Mutating a nanobody against a Streptomyces SMI1-KNR4 protein

The target was an SMI1-KNR4 cell-wall protein from an unclassified Streptomyces, possibly a single domain of it.

Target sequence: MLAAEARLGVRLPPAYRNFLLTSNGWTTIGRLDLLGAEEIGWFPDLDPGLLEAWESAGFPDVTGTLERSLLITNDDGGSGGHWLLDSGRVAEDGEWIAYEWWPGEGGDLEEHDNFGDLVARAVEASS

Starting nanobody, numbered sequentially along the chain: QVQLVESGGGLVQPGRSLRLSCAASGYISSSGLMAWYRQAPGKQRELVASILMGGKTNYADSVKGRFTISRDNGKNTVYLQMNSLKPEDTAVYYCNVPGRNYWGQGTQVTVSS

A model of the two together, with the target as the first chain:
């Protein structure tokens, strides 16, 4: 866990950090897998091709967010879904704005208050 | 692999209109993007218009207000309506998925008096 923070150069948001200390990943939350601490990374490092495609297409609000966000999900089976934590939008409690992003289903970033809110909604949807 | 076939080009006088079509067959990229590009002789290929799966669009400044990109996701088809054509719009037009390095034959548009 602390190794991931050193590797990424940031202090992770508190709820997400606690999740990684407790579970270190989550297989099959909805149609996505949450990555373990050693697998997460900055979106430009993990999927530079998708970033470049969206930059060339001219949607800077989306690509600007991607450039500063951690990607915390795996596109298992080609589902195309992404959970993102925005290092540029940090609340006073240290939580980061979170997004759910499905470029193949509409392409808008769906904003959530934080990682905890995203998890709660995903758990509700799978019940 | 998706196959993309452009059609609808031709020789037209300035001020006239053309409608280009891009028929897709095979696997559609999960990126959600489709776009039209053009390349004039001796010039670099440039983005003309792009469209998201949900229909939001972007245009090059040189065509804004004159060209309209649209898509019919049920038919895997993307269109470019080109109005008020000018000689500087003369080019081979290509459709593609942004980031994809494989290009079709394109369709020639020539605007000349």
């Amino acid at each position: 866990m602390l190794a991931a923070e050193a590797r990424l150069g940031v202090r992770l948001p508190p709820a997400y950090r606690n999740f990684l200390l407790t579970s270190n990943g989550w297989t099959t939350i909805g149609r996505l897998d949450l990555l373990g601490a050693e697998e997460i990374g900055w979106f430009p490092d993990l999927d530079p091709g998708l970033l470049e495609a969206w930059e060339s297409a001219g949607f800077p609000d989306v690509t600007g967010t991607l450039e500063r966000s951690l990607l915390i999900t795996n596109d298992d089976g080609g589902s195309g879904g992404h959970w993102l934590l925005d290092s540029g939008r940090v609340a006073e409690d240290g939580e980061w704005i979170a997004y759910e992003w499905w470029p193949g289903e509409g392409g808008d970033l769906e904003e959530h208050d934080n990682f905890g809110d995203l998890v709660a909604r995903a758990v509700e949807a799978s019940s | 692999q998706v196959q993309l076939v452009e059609s609808g080009g031709g020789l037209v006088q300035p001020g006239r209109s053309l409608r280009l079509s891009c028929a897709a067959s095979g696997y559609i990229s999960s990126s959600g993007l489709m776009a039209w590009y053009r390349q004039a002789p001796g010039k670099q290929r440039e983005l003309v218009a792009s469209i998201l799966m949900g229909g939001k669009t972007n245009y090059a400044d040189s065509v804004k207000g004159r060209f309209t990109i649209s898509r019919d996701n049920g038919k895997n088809t993307v269109y470019l309506q080109m109005n008020s054509l000018k000689p500087e719009d003369t080019a081979v037009y290509y459709c593609n998925v942004p980031g994809r390095n494989y290009w079709g034959q394109g369709t020639q548009v020539t605007v000349s008096s």

All structures and binding effects described here were computed, and none was measured.

Round 1 introduced p.Thr57Leu in the nanobody's CDR2, and it scored far below the starting design. Thr57 had only grazed target Phe59, yet with leucine the complex could not be modelled with confidence. So faint a contact does not explain the loss, though the larger side chain may have been hard to accommodate. The start remained the working design.

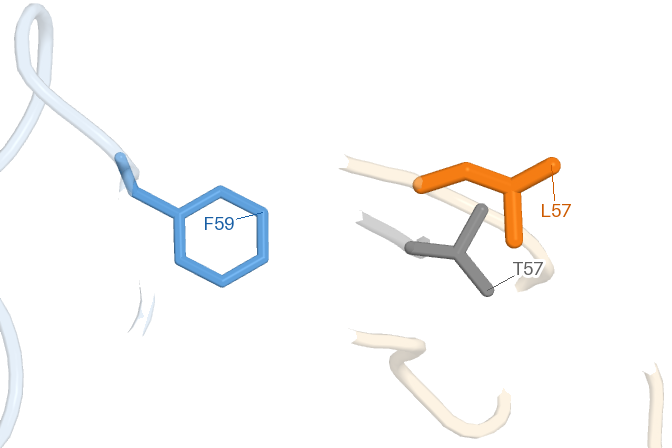
The p.Thr57Leu site near target Phe59, with the old side chain in gray, the new one in orange and target residues in blue. The close-ups each come from a single predicted structure, whose polar contacts are dashed; a bond that most other predictions lack is treated as absent in the text.

In round 2, p.Ser31Ile in CDR1 was strongly disfavored by the calculation. Ser31 had hydrogen-bonded through its backbone to target Trp54, whereas the variant had no reliable placement. Isoleucine keeps those backbone atoms, so its bulk may have disturbed the loop shape that presented them. Serine stayed.

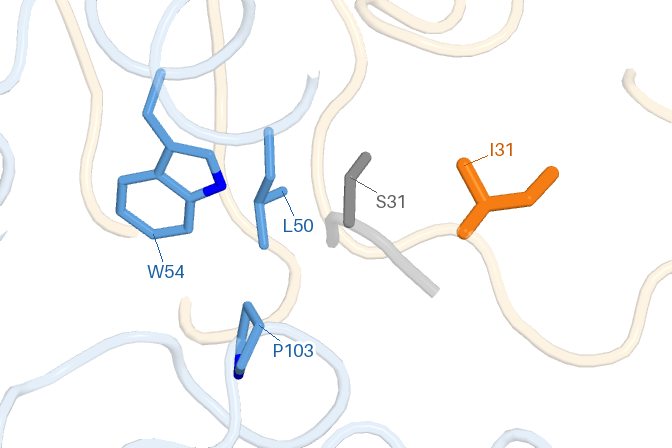
The p.Ser31Ile variant laid onto the earlier pose, with target Leu50, Trp54 and Pro103.

Round 3 tested p.Asn58Leu in CDR2, which was predicted to weaken binding greatly. Asn58 had hydrogen-bonded to the backbone of target Ala57 and rested against target Gly58 and Phe59. Leucine is similar in size but has no side-chain group for such a bond, a plausible reason why no dependable complex emerged. The mutation was dropped.

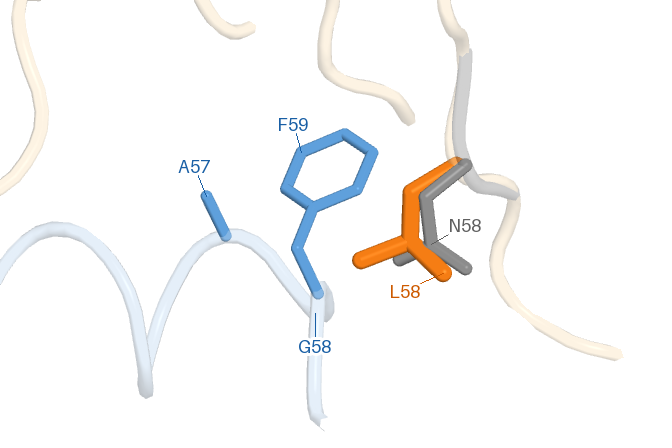
The p.Asn58Leu site with target Ala57, Gly58 and Phe59.

The CDR1 mutation p.Leu33Pro, in round 4, was far inferior by the score. Leu33 had lain against a hydrophobic patch formed by target Ala53, Trp54, Ala57 and Phe59, while the variant's position on the target was uncertain. Proline reaches less far and constrains the backbone, and either property could have spoiled the fit. Leucine was retained.

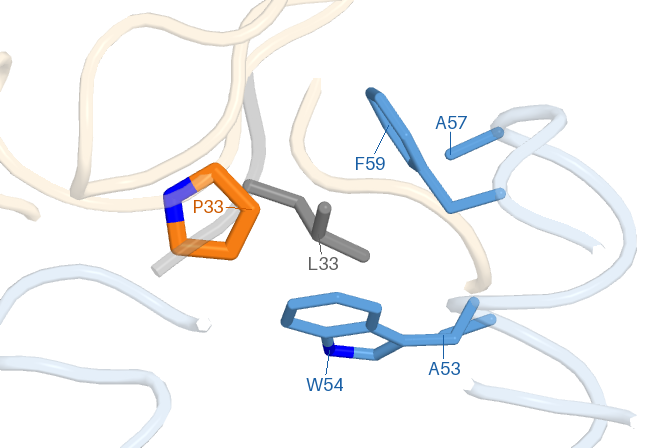
The p.Leu33Pro variant laid onto the earlier pose, with target Ala53, Trp54, Ala57 and Phe59.

Round 5 returned to CDR1 position 31 with p.Ser31Leu, which badly underperformed in silico. No trustworthy arrangement replaced the one held by serine's backbone bond to target Trp54. Leucine branches farther from the backbone than isoleucine, so their shared result suggested trouble with hydrophobic bulk, wherever the branch lay. The working design was unchanged.

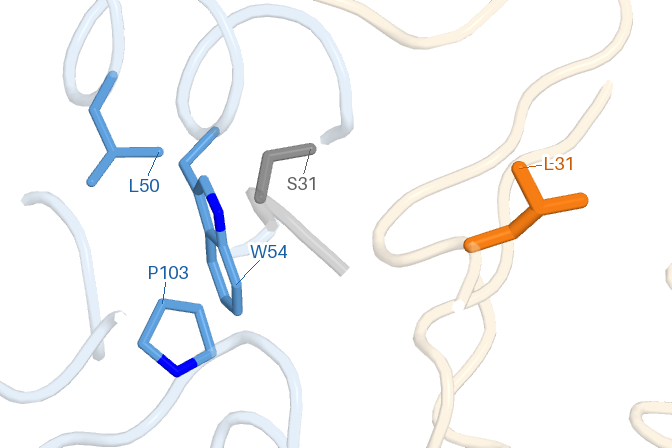
The p.Ser31Leu variant laid onto the earlier pose, with target Leu50, Trp54 and Pro103.

In round 6, p.Ser30Arg in CDR1 scored above the working design. Ser30 had made a backbone-to-backbone hydrogen bond with target Gly104; Arg30 instead formed a salt bridge with target Asp75. The target is rich in acidic residues, and a long, positive side chain can reach carboxylates that serine cannot, which probably helped. The mutation joined the working design.

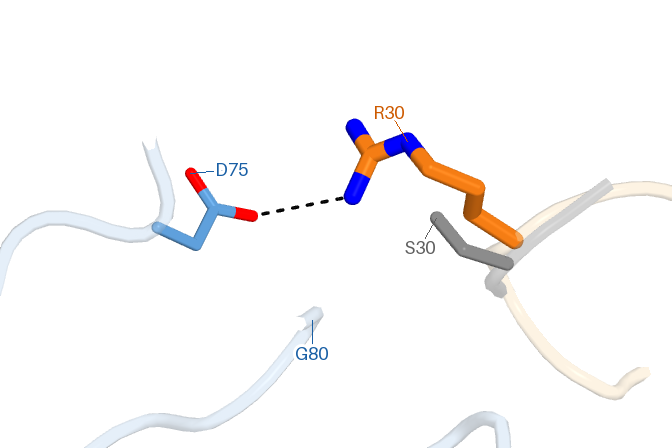
The p.Ser30Arg site with target Asp75 and Gly80.

Round 7 brought p.Thr57Ala in CDR2, and it was favored by the calculation. Alanine brushed target Phe59 as lightly as threonine had, so the contacts did not account for the gain. Together with the leucine result, it suggested that a small side chain suited this position. Ala57 was carried forward alongside Arg30.

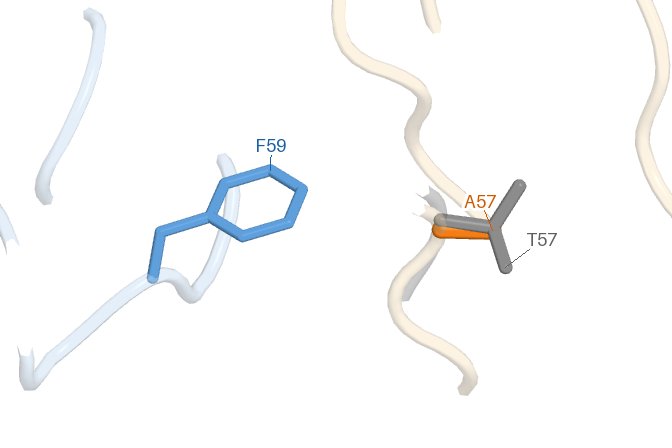
The p.Thr57Ala site near target Phe59.

With p.Asn58Asp in CDR2, round 8 scored far below the working design. Asn58 had bonded to the backbone of target Ala57, but the variant could not be placed convincingly. Aspartate has almost the same shape, yet it cannot normally donate a hydrogen bond and brings negative charge to an acidic target. Since leucine also fared poorly, the amide's role as a donor was the likely common thread. Asparagine stayed.

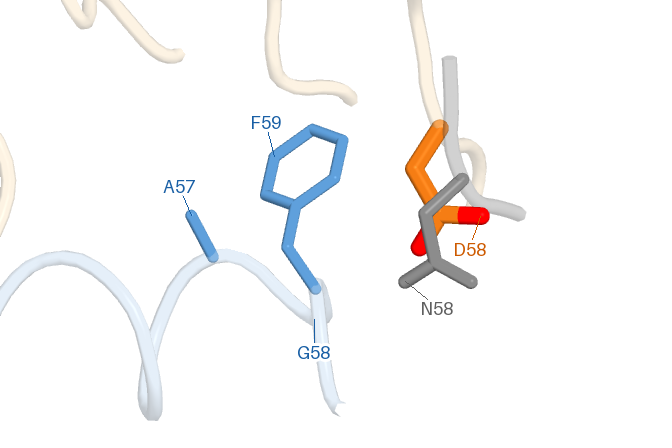
The p.Asn58Asp site with target Ala57, Gly58 and Phe59.

Round 9 made p.Lys56Arg in CDR2, which was predicted to strengthen binding. In the working design, Lys56 had only skimmed target Phe59 and Asp108. Arg56 settled against Phe59 and formed salt bridges with target Asp61 and Asp108. The charge was unchanged, so the benefit probably came from arginine's broad, flat guanidinium group, which can engage carboxylates in several directions. Although nanobody Leu33 lost its contact with target Ala53, the mutation was kept.

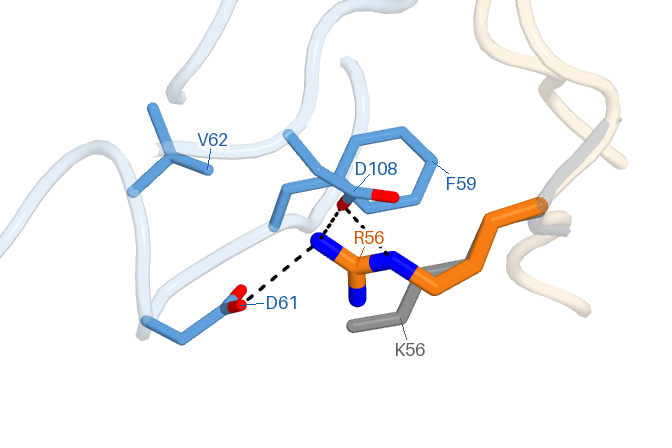
The p.Lys56Arg site with target Phe59, Asp61, Val62 and Asp108.

In round 10, p.Met53Thr in CDR2 scored about level with the working design. Met53 had lain along the target loop at Gly104, Glu105 and Gly106. Threonine kept those contacts and added a hydrogen bond to the backbone of target Pro103. A new bond need not bring a net gain, as polar groups must give up water to form it. Methionine remained.

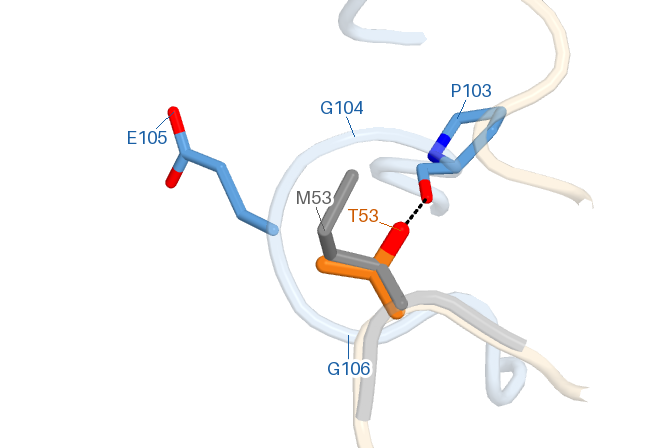
The p.Met53Thr site with target Pro103, Gly104, Glu105 and Gly106.

Round 11 tried p.Leu33Glu in CDR1, and the calculation disfavored it heavily. Leucine had covered target Trp54, Ala57 and Phe59, while glutamate yielded no credible complex. Burying a carboxylate against nonpolar residues is costly, which would explain why this patch did not accept it. The mutation was discarded.

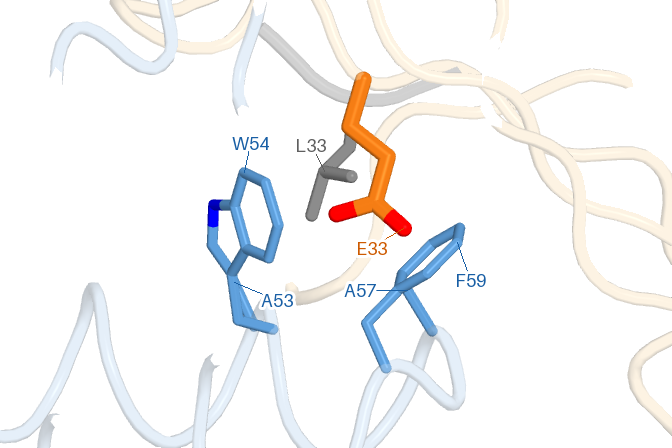
The p.Leu33Glu variant laid onto the earlier pose, with target Ala53, Trp54, Ala57 and Phe59.

The CDR1 mutation p.Arg30Tyr, in round 12, performed much like the working design in silico. By then Arg30 was modelled in a salt bridge with target Asp47 rather than Asp75, so its exact partner was uncertain. Tyr30 hydrogen-bonded to Asp47 and leaned on target Leu50. That mix of polar and hydrophobic contact apparently made up for the lost charge. Arginine was retained.

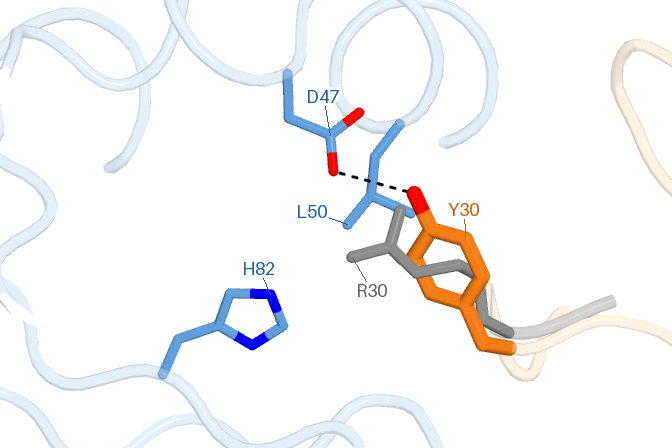
The p.Arg30Tyr site with target Asp47, Leu50 and His82.

Round 13 tested p.Ser31Gly in CDR1, which was inferior by the score. The backbone bond to target Trp54 disappeared, leaving only glancing contact with target Leu50, Trp54, Pro103 and Gly104. Glycine's flexibility may have loosened the loop. With both larger and smaller residues disfavored, serine seemed best at holding the backbone in position, and it stayed.

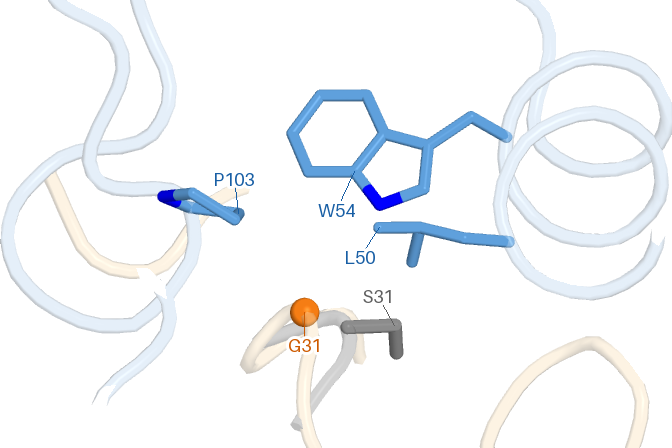
The p.Ser31Gly site with target Leu50, Trp54 and Pro103.

In round 14, p.Leu33Met in CDR1 was predicted to weaken binding. Methionine met the same target residues as leucine, Trp54, Ala57 and Phe59, but its neighbors shifted. Nanobody Arg30 gained contact with target Leu50 and a backbone-to-backbone bond with target Gly104, while nanobody Ser31 lost its hydrogen bond to Trp54 and simply rested against it. Hydrophobicity alone thus seemed insufficient, and leucine's branched shape may have mattered too. Leu33 was kept.

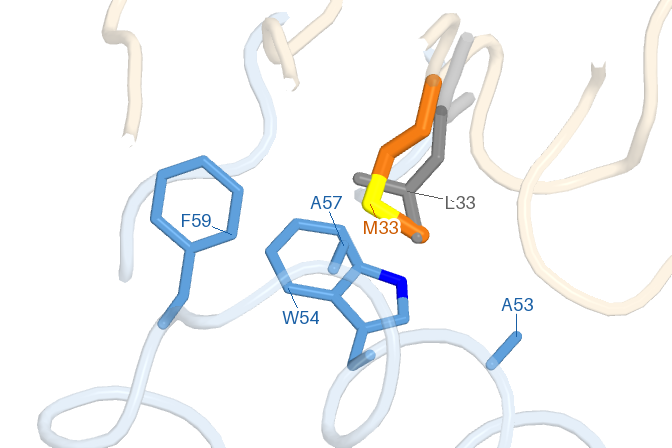
The p.Leu33Met site with target Ala53, Trp54, Ala57 and Phe59.

Round 15 introduced p.Arg30Trp in CDR1, which the calculation neither clearly favored nor disfavored. In place of the salt bridge with target Asp47, Trp30 lay against target Gly49, Leu50 and Ala53 and made a backbone-to-backbone bond with target Ser79. As with tyrosine, an aromatic ring appeared able to trade an ionic contact for a hydrophobic one. The working design kept Arg30.

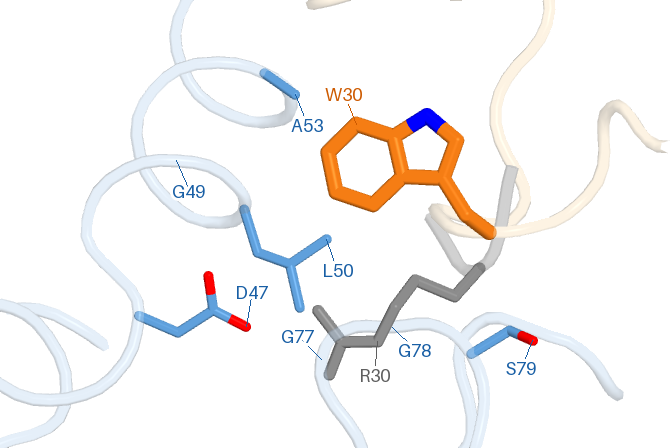
The p.Arg30Trp site with target Asp47, Gly49, Leu50, Ala53, Gly77, Gly78 and Ser79.

In round 16, p.Pro98Thr in CDR3 underperformed the working design in silico. Pro98 had sat against target Ala57, whereas threonine touched target Ala53 instead. Proline's rigid, nonpolar ring may have fitted this helix better or steadied the short CDR3, though the contacts could not settle which. The mutation was not adopted.

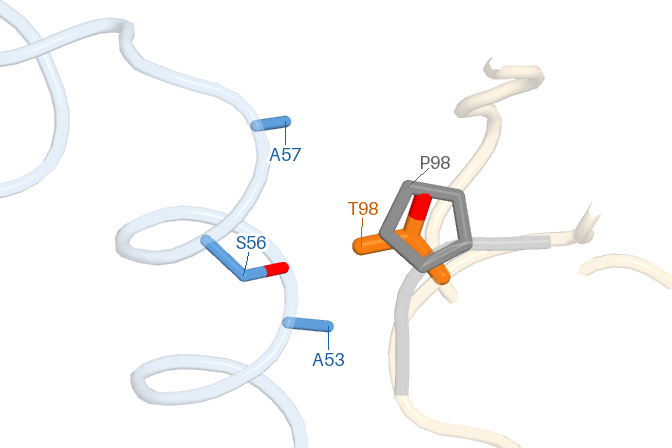
The p.Pro98Thr site with target Ala53, Ser56 and Ala57.

The best design overall carried p.Ser30Arg, p.Thr57Ala and p.Lys56Arg. It scored far above the start, and its interface was predicted with confidence.

Final nanobody: QVQLVESGGGLVQPGRSLRLSCAASGYISRSGLMAWYRQAPGKQRELVASILMGGRANYADSVKGRFTISRDNGKNTVYLQMNSLKPEDTAVYYCNVPGRNYWGQGTQVTVSS

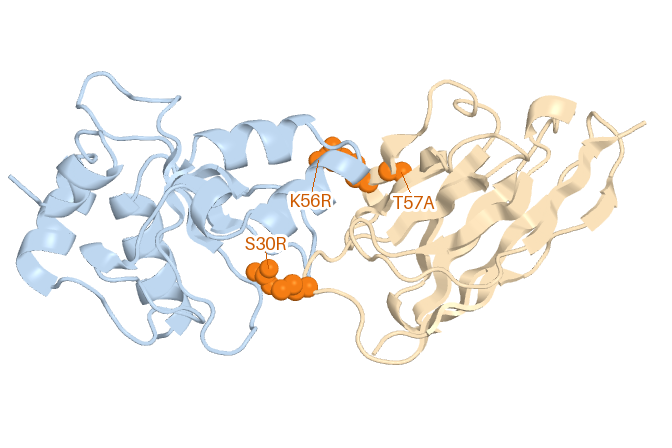
The whole final complex, with the target in pale blue, the nanobody in pale orange and the side chains that differ from the start as orange spheres.

The predictions favored a binder that covered the target's hydrophobic patch at Trp54, Ala57 and Phe59 and bonded to the backbone beside it. On the nanobody, that meant leucine at 33, serine at 31, an asparagine amide at 58 and proline at 98. Nanobody Leu47, Ser50 and Leu52 also met this patch, and Gly54 bonded to target Gly106, but these positions were never varied.

Around that center, the calculations preferred arginine at nanobody position 56, reaching target Asp61 and Asp108, and a small alanine at 57. Position 30 did better with a large side chain than with serine, with arginine, tyrosine and tryptophan about equal, while 53 accepted methionine or threonine. The changes predicted to be most damaging, and so the ones to avoid, were hydrophobic bulk at 31 or 57, proline or negative charge at 33, and loss of the amide at 58.